# Mutations in a helical minibinder against an mRNA interferase

## The binding surface

The binder covered a patch of β-strands and adjoining loops on the target, an mRNA interferase. This surface combined an exposed tryptophan and several aliphatic side chains with polar and charged groups. All structures and changes in binding described here were computed by structure prediction, and none was measured.

Target sequence: MDYQWNIFWADLNPVKGSEQAGIRPVLVVSEEAVNQALPIVTVLCITSLKPGRKIYPIEVMLTPEDSHLPQSSIVMAHQVRSISKDRLTGKCGYIDNDVCKEKIKNVIRLYLDLL

Starting binder sequence (74 residues): GLSPFEKTVAEIMKQTGLSEDEVNRFMHKGGLYMDFQDDYLAEHGITYEEQKNDPELSEPFRKAFVKRFKEALQ

Here is the predicted structure of the unmutated complex.
């Protein structure tokens, strides 16, 4: 099973404070050779795009064409987590567009203060 | 054993004939699962962790979501 650039439902609990909680869609962003070698993956949480929701510089809006999800969503670089593969459940989408992948990499770079 | 979320997916598959992939994808539509989860927990004054770990809380949650899912399929 390939993990990177796939979107899964994930159980994010237990959590503390402002961490994203509950069953949420998450995008796997960690490099695939590492994903295959370790029992963990690194994900970004995805949330619904609601009316009036502002999209911050460390977020990317995903269209249904981008994500193969049935509705537009927001992927949030500041909701990055390393989680056990056991927290992943059903696959619900994926990203196969290199432009979209690069946008996501760029918001990760911005959030983590990388080149 | 199946998690509460996996039980919900399985119940929907049984009642609708949809595949697992179809159920998982449709649950995202219109924020169907995420919004239901947040609204239901707030309305009932319970946390996700309380609902997940107590069958007396998770079973009504599952039944209510399955009903909403089927209504959304129309």
């Amino acid at each position: 099973m390939d993990y990177q650039w796939n979107i899964f439902w994930a159980d994010l609990n237990p959590v503390k404070g402002s961490e994203q909680a509950g069953i949420r869609p998450v995008l796997v962003v960690s490099e695939e050779a590492v994903n295959q070698a370790l029992p963990i993956v690194t994900v970004l949480c995805i949330t619904s795009l609601k009316p009036g929701r502002k999209i911050y510089p460390i977020e990317v809006m995903l269209t249904p064409e981008d994500s193969h999800l049935p509705q537009s969503s927001i992927v949030m670089a500041h909701q990055v987590r390393s989680i056990s593969k056991d927290r992943l459940t059903g696959k619900c989408g994926y990203i196969d567009n290199d432009v979209c992948k690069e946008k996501i990499k760029n918001v990760i770079r911005l959030y983590l203060d990388l080149l | 054993g199946l998690s509460p979320f996996e039980k919900t997916v399985a119940e929907i598959m049984k009642q609708t004939g949809l595949s697992e992939d179809e159920v998982n994808r449709f649950m995202h539509k219109g924020g169907l699962y995420m919004d239901f989860q947040d609204d239901y927990l707030a309305e009932h004054g319970i946390t996700y962790e309380e609902q997940k770990n107590d069958p007396e809380l998770s079973e009504p949650f599952r039944k209510a979501f399955v009903k909403r899912f089927k209504e959304a399929l129309q």

In the starting model, binder helices 1, 2 and 3 gathered around target Trp9, while the end of helix 2 and the following loop lay against the target segment from Leu69 to Ser73. Helix 3 also crossed target Ile23 and Arg24, and helix 4 reached target Asp11. Each round tested one mutation against the baseline, meaning the best design up to that point.

## Helices 2 and 4 along the Trp9 strand

In round 1, the N24S variant was predicted to bind worse than the baseline. Binder Asn24, in helix 2, had made a backbone-mediated hydrogen bond with target Trp9 and rested against Trp9, Gly90 and Cys92. With serine, the binder could not be placed reliably, so its new contacts were unknown. The shorter side chain may have filled this site less well, and asparagine was retained.

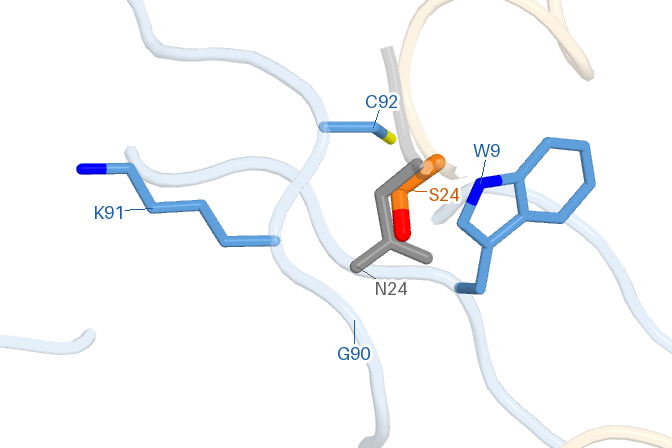
N24S beside target Trp9, Gly90 and Cys92, with the old side chain in gray, the new one in orange and target residues in blue. The close-ups each come from a single predicted structure, whose polar contacts are dashed; the discussion ignores those that don't recur across predictions.

Round 2 tested N24D, and predicted binding was far worse. Aspartate has nearly the shape of asparagine, yet it also gave no dependable model of the complex. Taken together, the two substitutions suggested that the site beside target Trp9 suited a neutral amide of this length, and that a partly buried charge cost more than a shortened side chain.

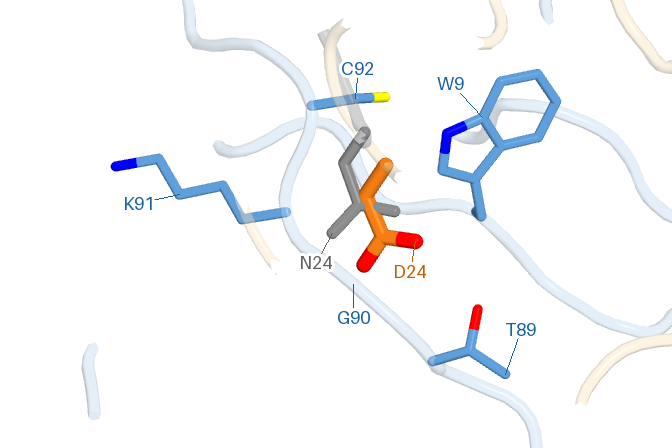
N24D with target Trp9 and the stretch from Thr89 to Cys92.

With Y48L in round 3, the design was predicted to bind worse. Binder Tyr48, in helix 4, had formed a hydrogen bond to target Asp11 and lain against Asp11, Asn13, Gly22 and Ile23. Leucine has neither the hydroxyl nor the flat ring. Either loss could have mattered, but the variant's position on the target was too uncertain to tell.

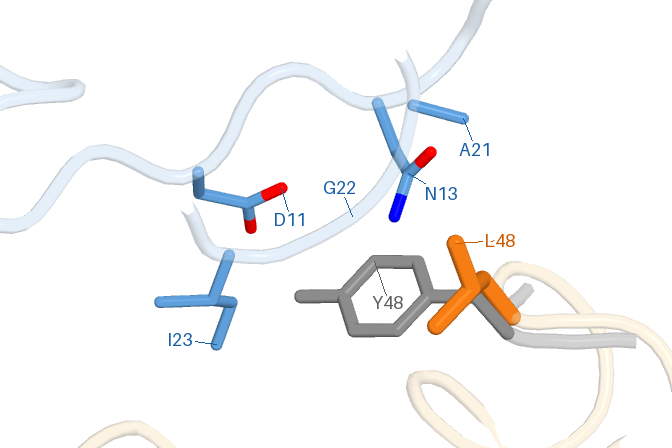
Y48L among target Asp11, Asn13, Gly22 and Ile23.

## The junction of helices 2 and 3

R25L, in round 4, led to worse predicted binding. Binder Arg25, in helix 2, had only grazed target His68, Pro70 and Cys92, yet the leucine variant had no well-defined binding mode. Such light contacts did not explain the result, although a long, charged side chain may suit a solvent-exposed rim better than a hydrophobic one.

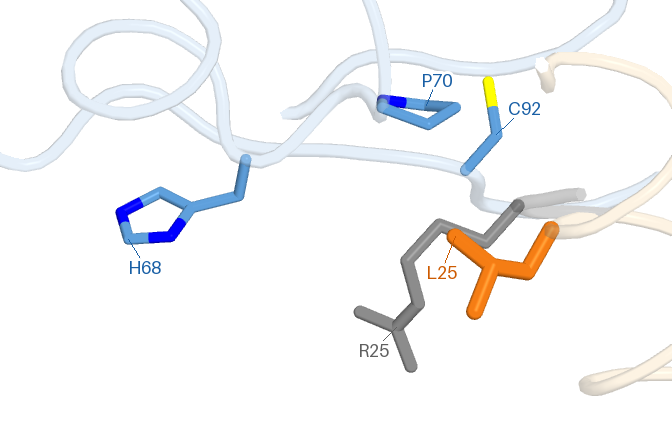
R25L near target His68, Pro70 and Cys92.

Round 5 introduced G31T, which was predicted to bind far worse. Binder Gly31 sat in the loop between helices 2 and 3, just within reach of target Ser48 and Gln71. Glycine permits close approaches and backbone angles that β-branched threonine resists, so the mutation plausibly crowded the target or distorted the turn. No trustworthy complex was obtained in which to check this.

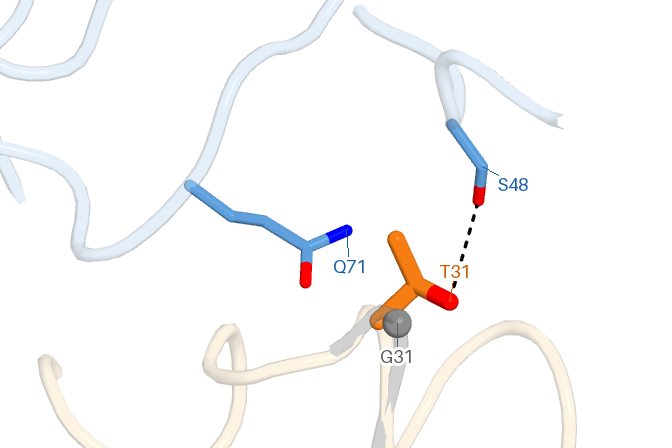
G31T next to target Ser48 and Gln71.

The M34H variant of round 6 was predicted to bind worse. Binder Met34, in helix 3, had lain across target Trp9, Arg24 and Pro25, whereas the histidine variant could not be positioned with confidence. A shorter, rigid imidazole may have fitted poorly where a flexible chain had been, and it offered no complementary charge to the target arginine.

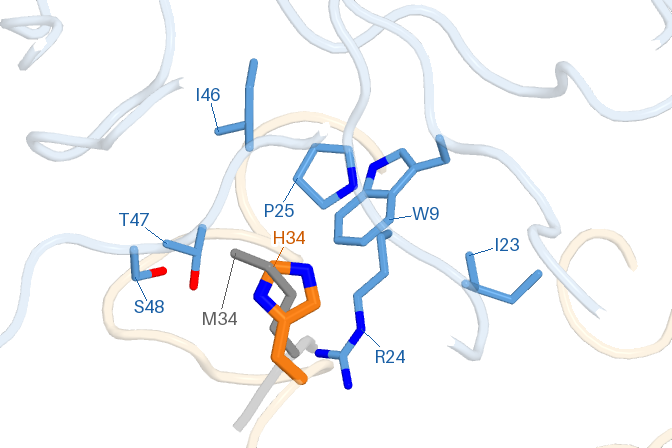
M34H facing target Trp9, Arg24, Pro25 and Thr47.

In round 7, H28G left predicted binding about the same. Binder His28, at the end of helix 2, had contacted target Leu69, Pro70 and Gln71 and formed a hydrogen bond to Ser73. Glycine merely brushed target Trp9 and Pro70. Removing the side chain at no clear cost implied that histidine contributed little overall, perhaps because its contacts only just repaid the cost of shedding water. The mutation was not carried forward.

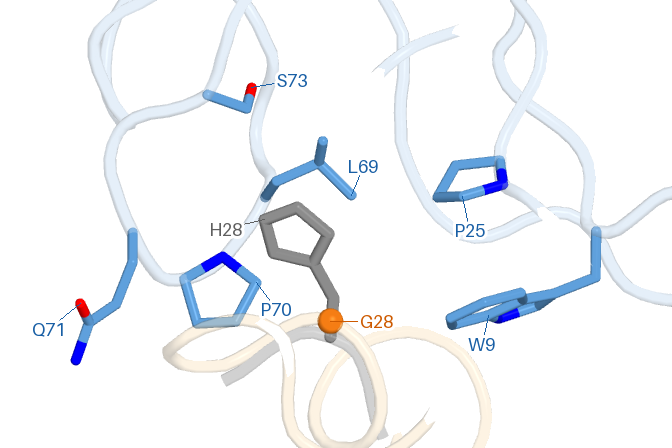
H28G with target Trp9, Leu69, Pro70, Gln71 and Ser73.

## Helices 1 and 3 around Ile23 and Thr89

Y33V, tested in round 8, was predicted to bind far worse. The ring of binder Tyr33, in helix 3, had covered target Trp9 and Ile23, and no reliable arrangement of the two proteins emerged without it. Valine is hydrophobic, but it was probably too short to span this patch, and its β-branching is also less favorable in a helix.

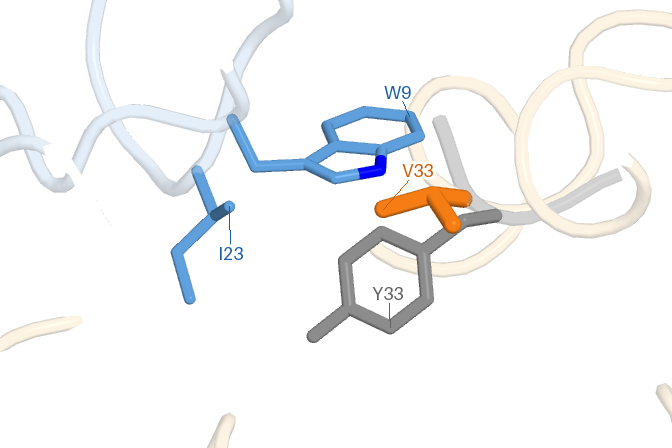
Y33V against target Trp9 and Ile23.

Round 9 tested E6Q, and the variant was predicted to bind better. Binder residue 6, in helix 1, made only marginal contact with target Thr89 as either glutamate or glutamine. The mutation removed a negative charge at the edge of the interface while preserving side-chain size, but the contacts gave no explanation for the gain. The E6Q design became the baseline.

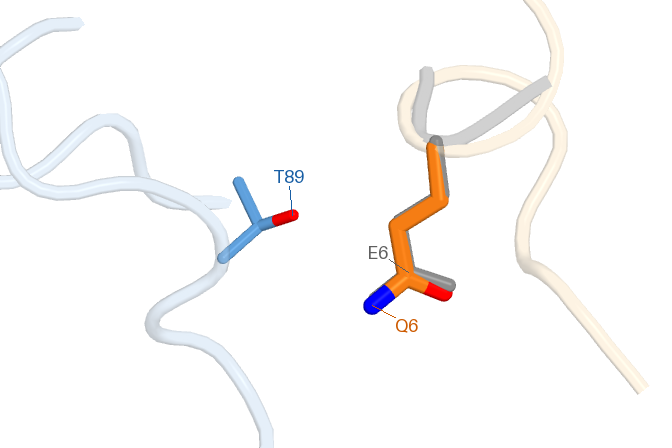
E6Q beside target Thr89.

Adding Q37M in round 10 made predicted binding far worse. Binder Gln37, in helix 3, had rested on target Gly22 and formed a hydrogen bond to the backbone of Ile23. The methionine variant's placement was uncertain. Methionine has a similar reach but no amide, so it probably left a polar group of the target backbone without a partner.

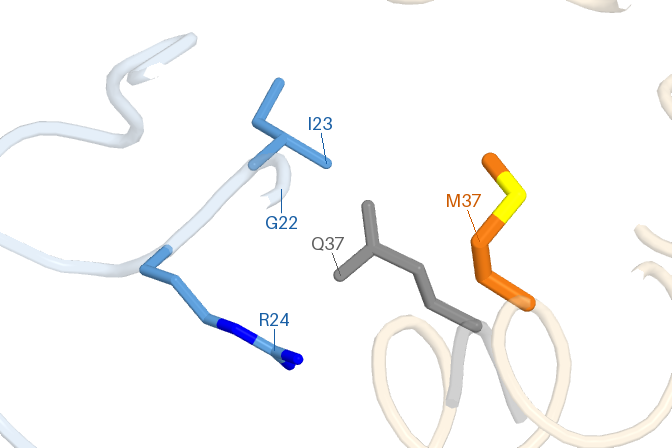
Q37M alongside target Gly22, Ile23 and Arg24.

## The surface around Pro25 and Trp9

In round 11, the H28F variant was predicted to bind better. In the baseline model, binder His28 touched target Leu69, Pro70 and Gln71, without its earlier hydrogen bond to Ser73. Phenylalanine kept those contacts and also reached target Pro25, Ile46, Thr47, Ser48 and Ser73. The larger, nonpolar ring appeared to fill a partly hydrophobic pocket that neither histidine nor glycine had exploited. Elsewhere, binder Glu49 gained a hydrogen bond to target Asn13, which may have contributed. E6Q+H28F became the baseline.

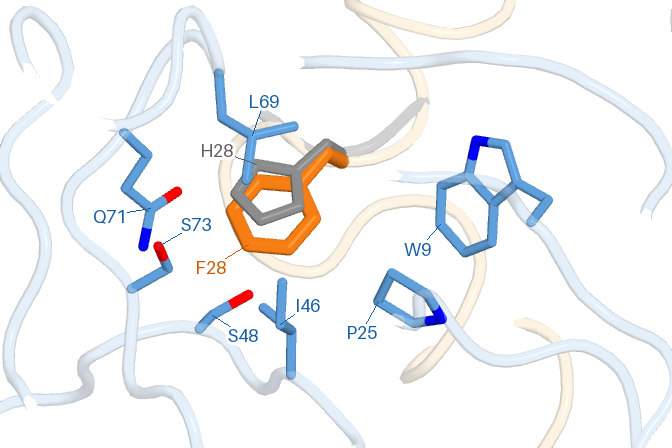
H28F among target Pro25, Ile46, Ser48, Leu69, Gln71 and Ser73.

M34L followed in round 12 and was predicted to bind worse. Leucine touched target Trp9, Arg24 and Pro25 just as methionine had, and binder Phe28 even gained contact with Trp9. The contacts therefore did not account for the decline. As with histidine, a branched side chain of shorter reach may have been a poorer fit.

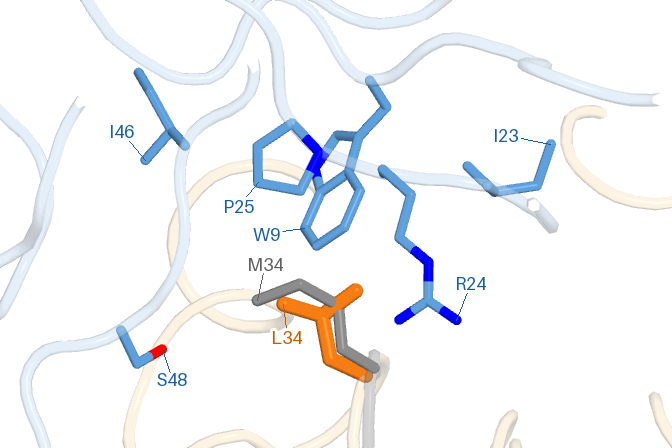
M34L near target Trp9, Arg24 and Pro25.

With F5Y in round 13, predicted binding was worse. Binder residue 5, in helix 1, lay against target Trp9, Ile23 and Thr89 with either ring, and binder Phe28 again picked up contact with Trp9. The added hydroxyl found no hydrogen-bond partner on the target, so one possible cause was the cost of placing a polar group on a largely nonpolar patch.

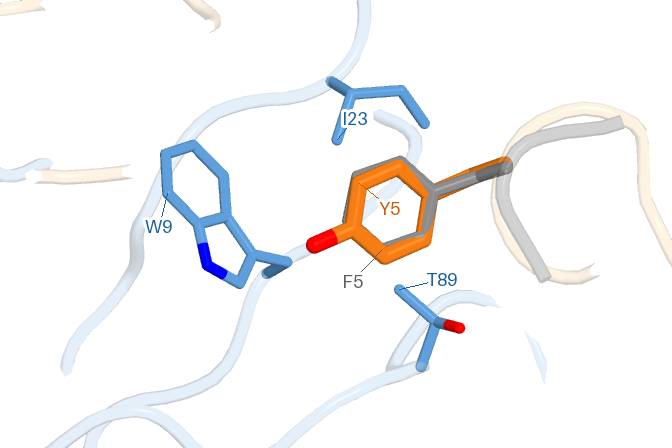
F5Y with target Trp9, Ile23 and Thr89.

Round 14 introduced F28Y, which was predicted to bind about as well as the baseline. Tyrosine preserved most of the packing of binder Phe28, added contact with target Trp9, and formed hydrogen bonds to target Ser73 and the backbone of Thr47. These bonds may simply have compensated for taking the hydroxyl out of water, so that more contacts brought no net gain. Phenylalanine stayed in the baseline.

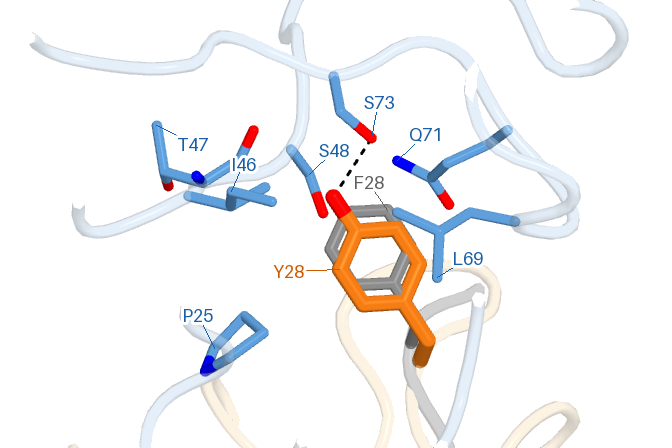
F28Y among target Pro25, Ile46, Thr47, Leu69 and Ser73.

## Charged positions near Asp11, Pro70 and Arg24

The K52I variant of round 15 was predicted to bind worse. Binder Lys52, in helix 4, had formed a salt bridge with target Asp11, which the shorter, uncharged isoleucine scarcely reached. The hydrogen bond between binder Glu49 and target Asn13 also disappeared. The loss of these polar links probably loosened the hold of helix 4.

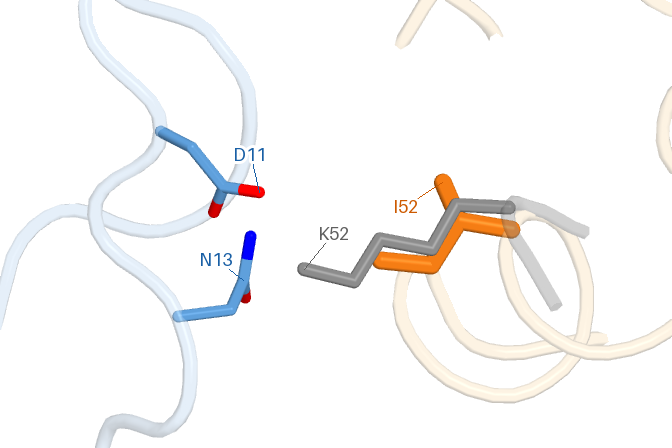
K52I opposite target Asp11 and Asn13.

In round 16, K29Y gave far worse predicted binding. Binder Lys29, in the loop after helix 2, had leaned on target Pro70, and tyrosine did the same. The hydrogen bond from binder Glu49 to target Asn13 was lost again, but the local contacts did not explain so large a drop. The missing positive charge or the added bulk in the loop may have played a part.

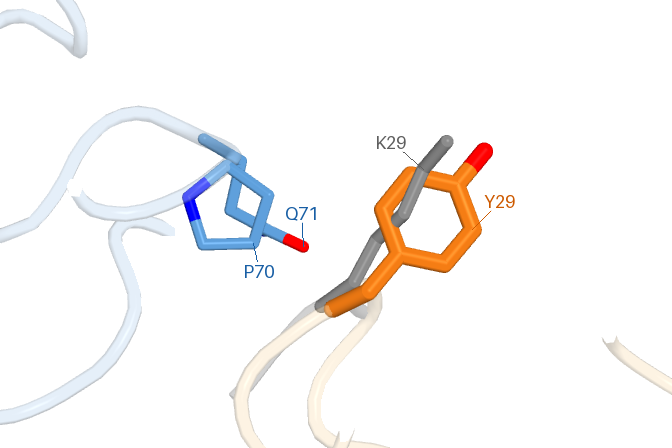
K29Y beside target Pro70 and Gln71.

Round 17 tested M34E, and the variant was predicted to bind better. Glutamate kept the contacts that binder Met34 had made with target Trp9 and Pro25, replaced simple packing against Arg24 with a salt bridge, and added contact and a hydrogen bond with Thr47. Its methylene groups apparently preserved the nonpolar fit while its carboxylate complemented the arginine, a combination that neither histidine nor leucine could offer. The mutation was kept.

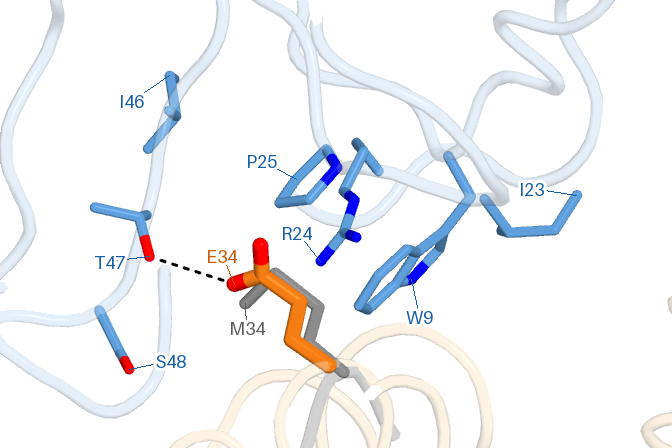
M34E facing target Trp9, Arg24, Pro25 and Thr47.

## The complete interface

The best design was E6Q+H28F+M34E, which had a confidently modelled interface and was predicted to bind far better than the starting design.

Final binder sequence: GLSPFQKTVAEIMKQTGLSEDEVNRFMFKGGLYEDFQDDYLAEHGITYEEQKNDPELSEPFRKAFVKRFKEALQ

Two binder residues that had initially made only light contact were more closely engaged in this model. Arg25 formed a hydrogen bond to the backbone of target His68 and lay against Pro70 and Cys92, while the backbone of Gly31 formed a hydrogen bond to target Ser48.

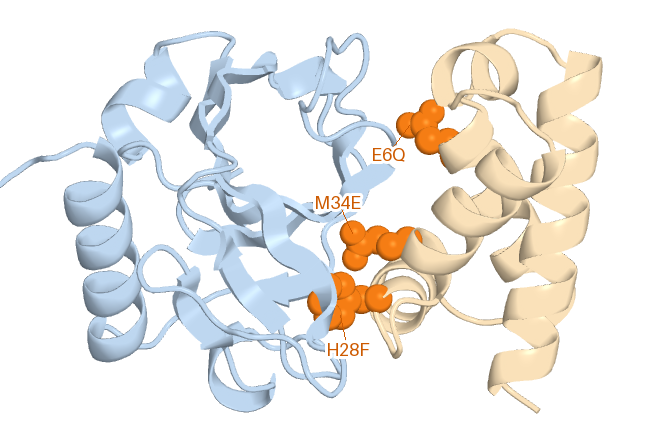
The final complex, with the target in pale blue, the binder in pale orange and the side chains of E6Q+H28F+M34E as orange spheres.

## What the target surface favored

The predictions favored aromatic packing at the center of the interface. Binder Phe5 and Tyr33 covered target Trp9 and Ile23, and either phenylalanine or tyrosine at binder position 28 filled the pocket lined by target Pro25, Ile46 and Leu69. At binder position 34, the preferred residue was glutamate, which could pack on target Trp9 while pairing with Arg24 and Thr47.

Around this center, the models favored specific polar side chains on the binder: neutral amides at positions 24 and 37, and Tyr48 and Lys52 facing target Asp11. They also favored keeping binder Arg25, Lys29 and Gly31, and glutamine over glutamate at position 6, although the contacts explained these preferences less well.

The changes to avoid, on these predictions, were a shorter or acidic residue at binder position 24, a β-branched residue at 31 or 33, a hydroxyl on the ring at 5, and histidine or leucine at 34. Added hydrophobicity was predicted to help in the pocket at position 28, but it was unfavorable at positions 25, 29, 37, 48 and 52, where it replaced a charged or hydrogen-bonding side chain.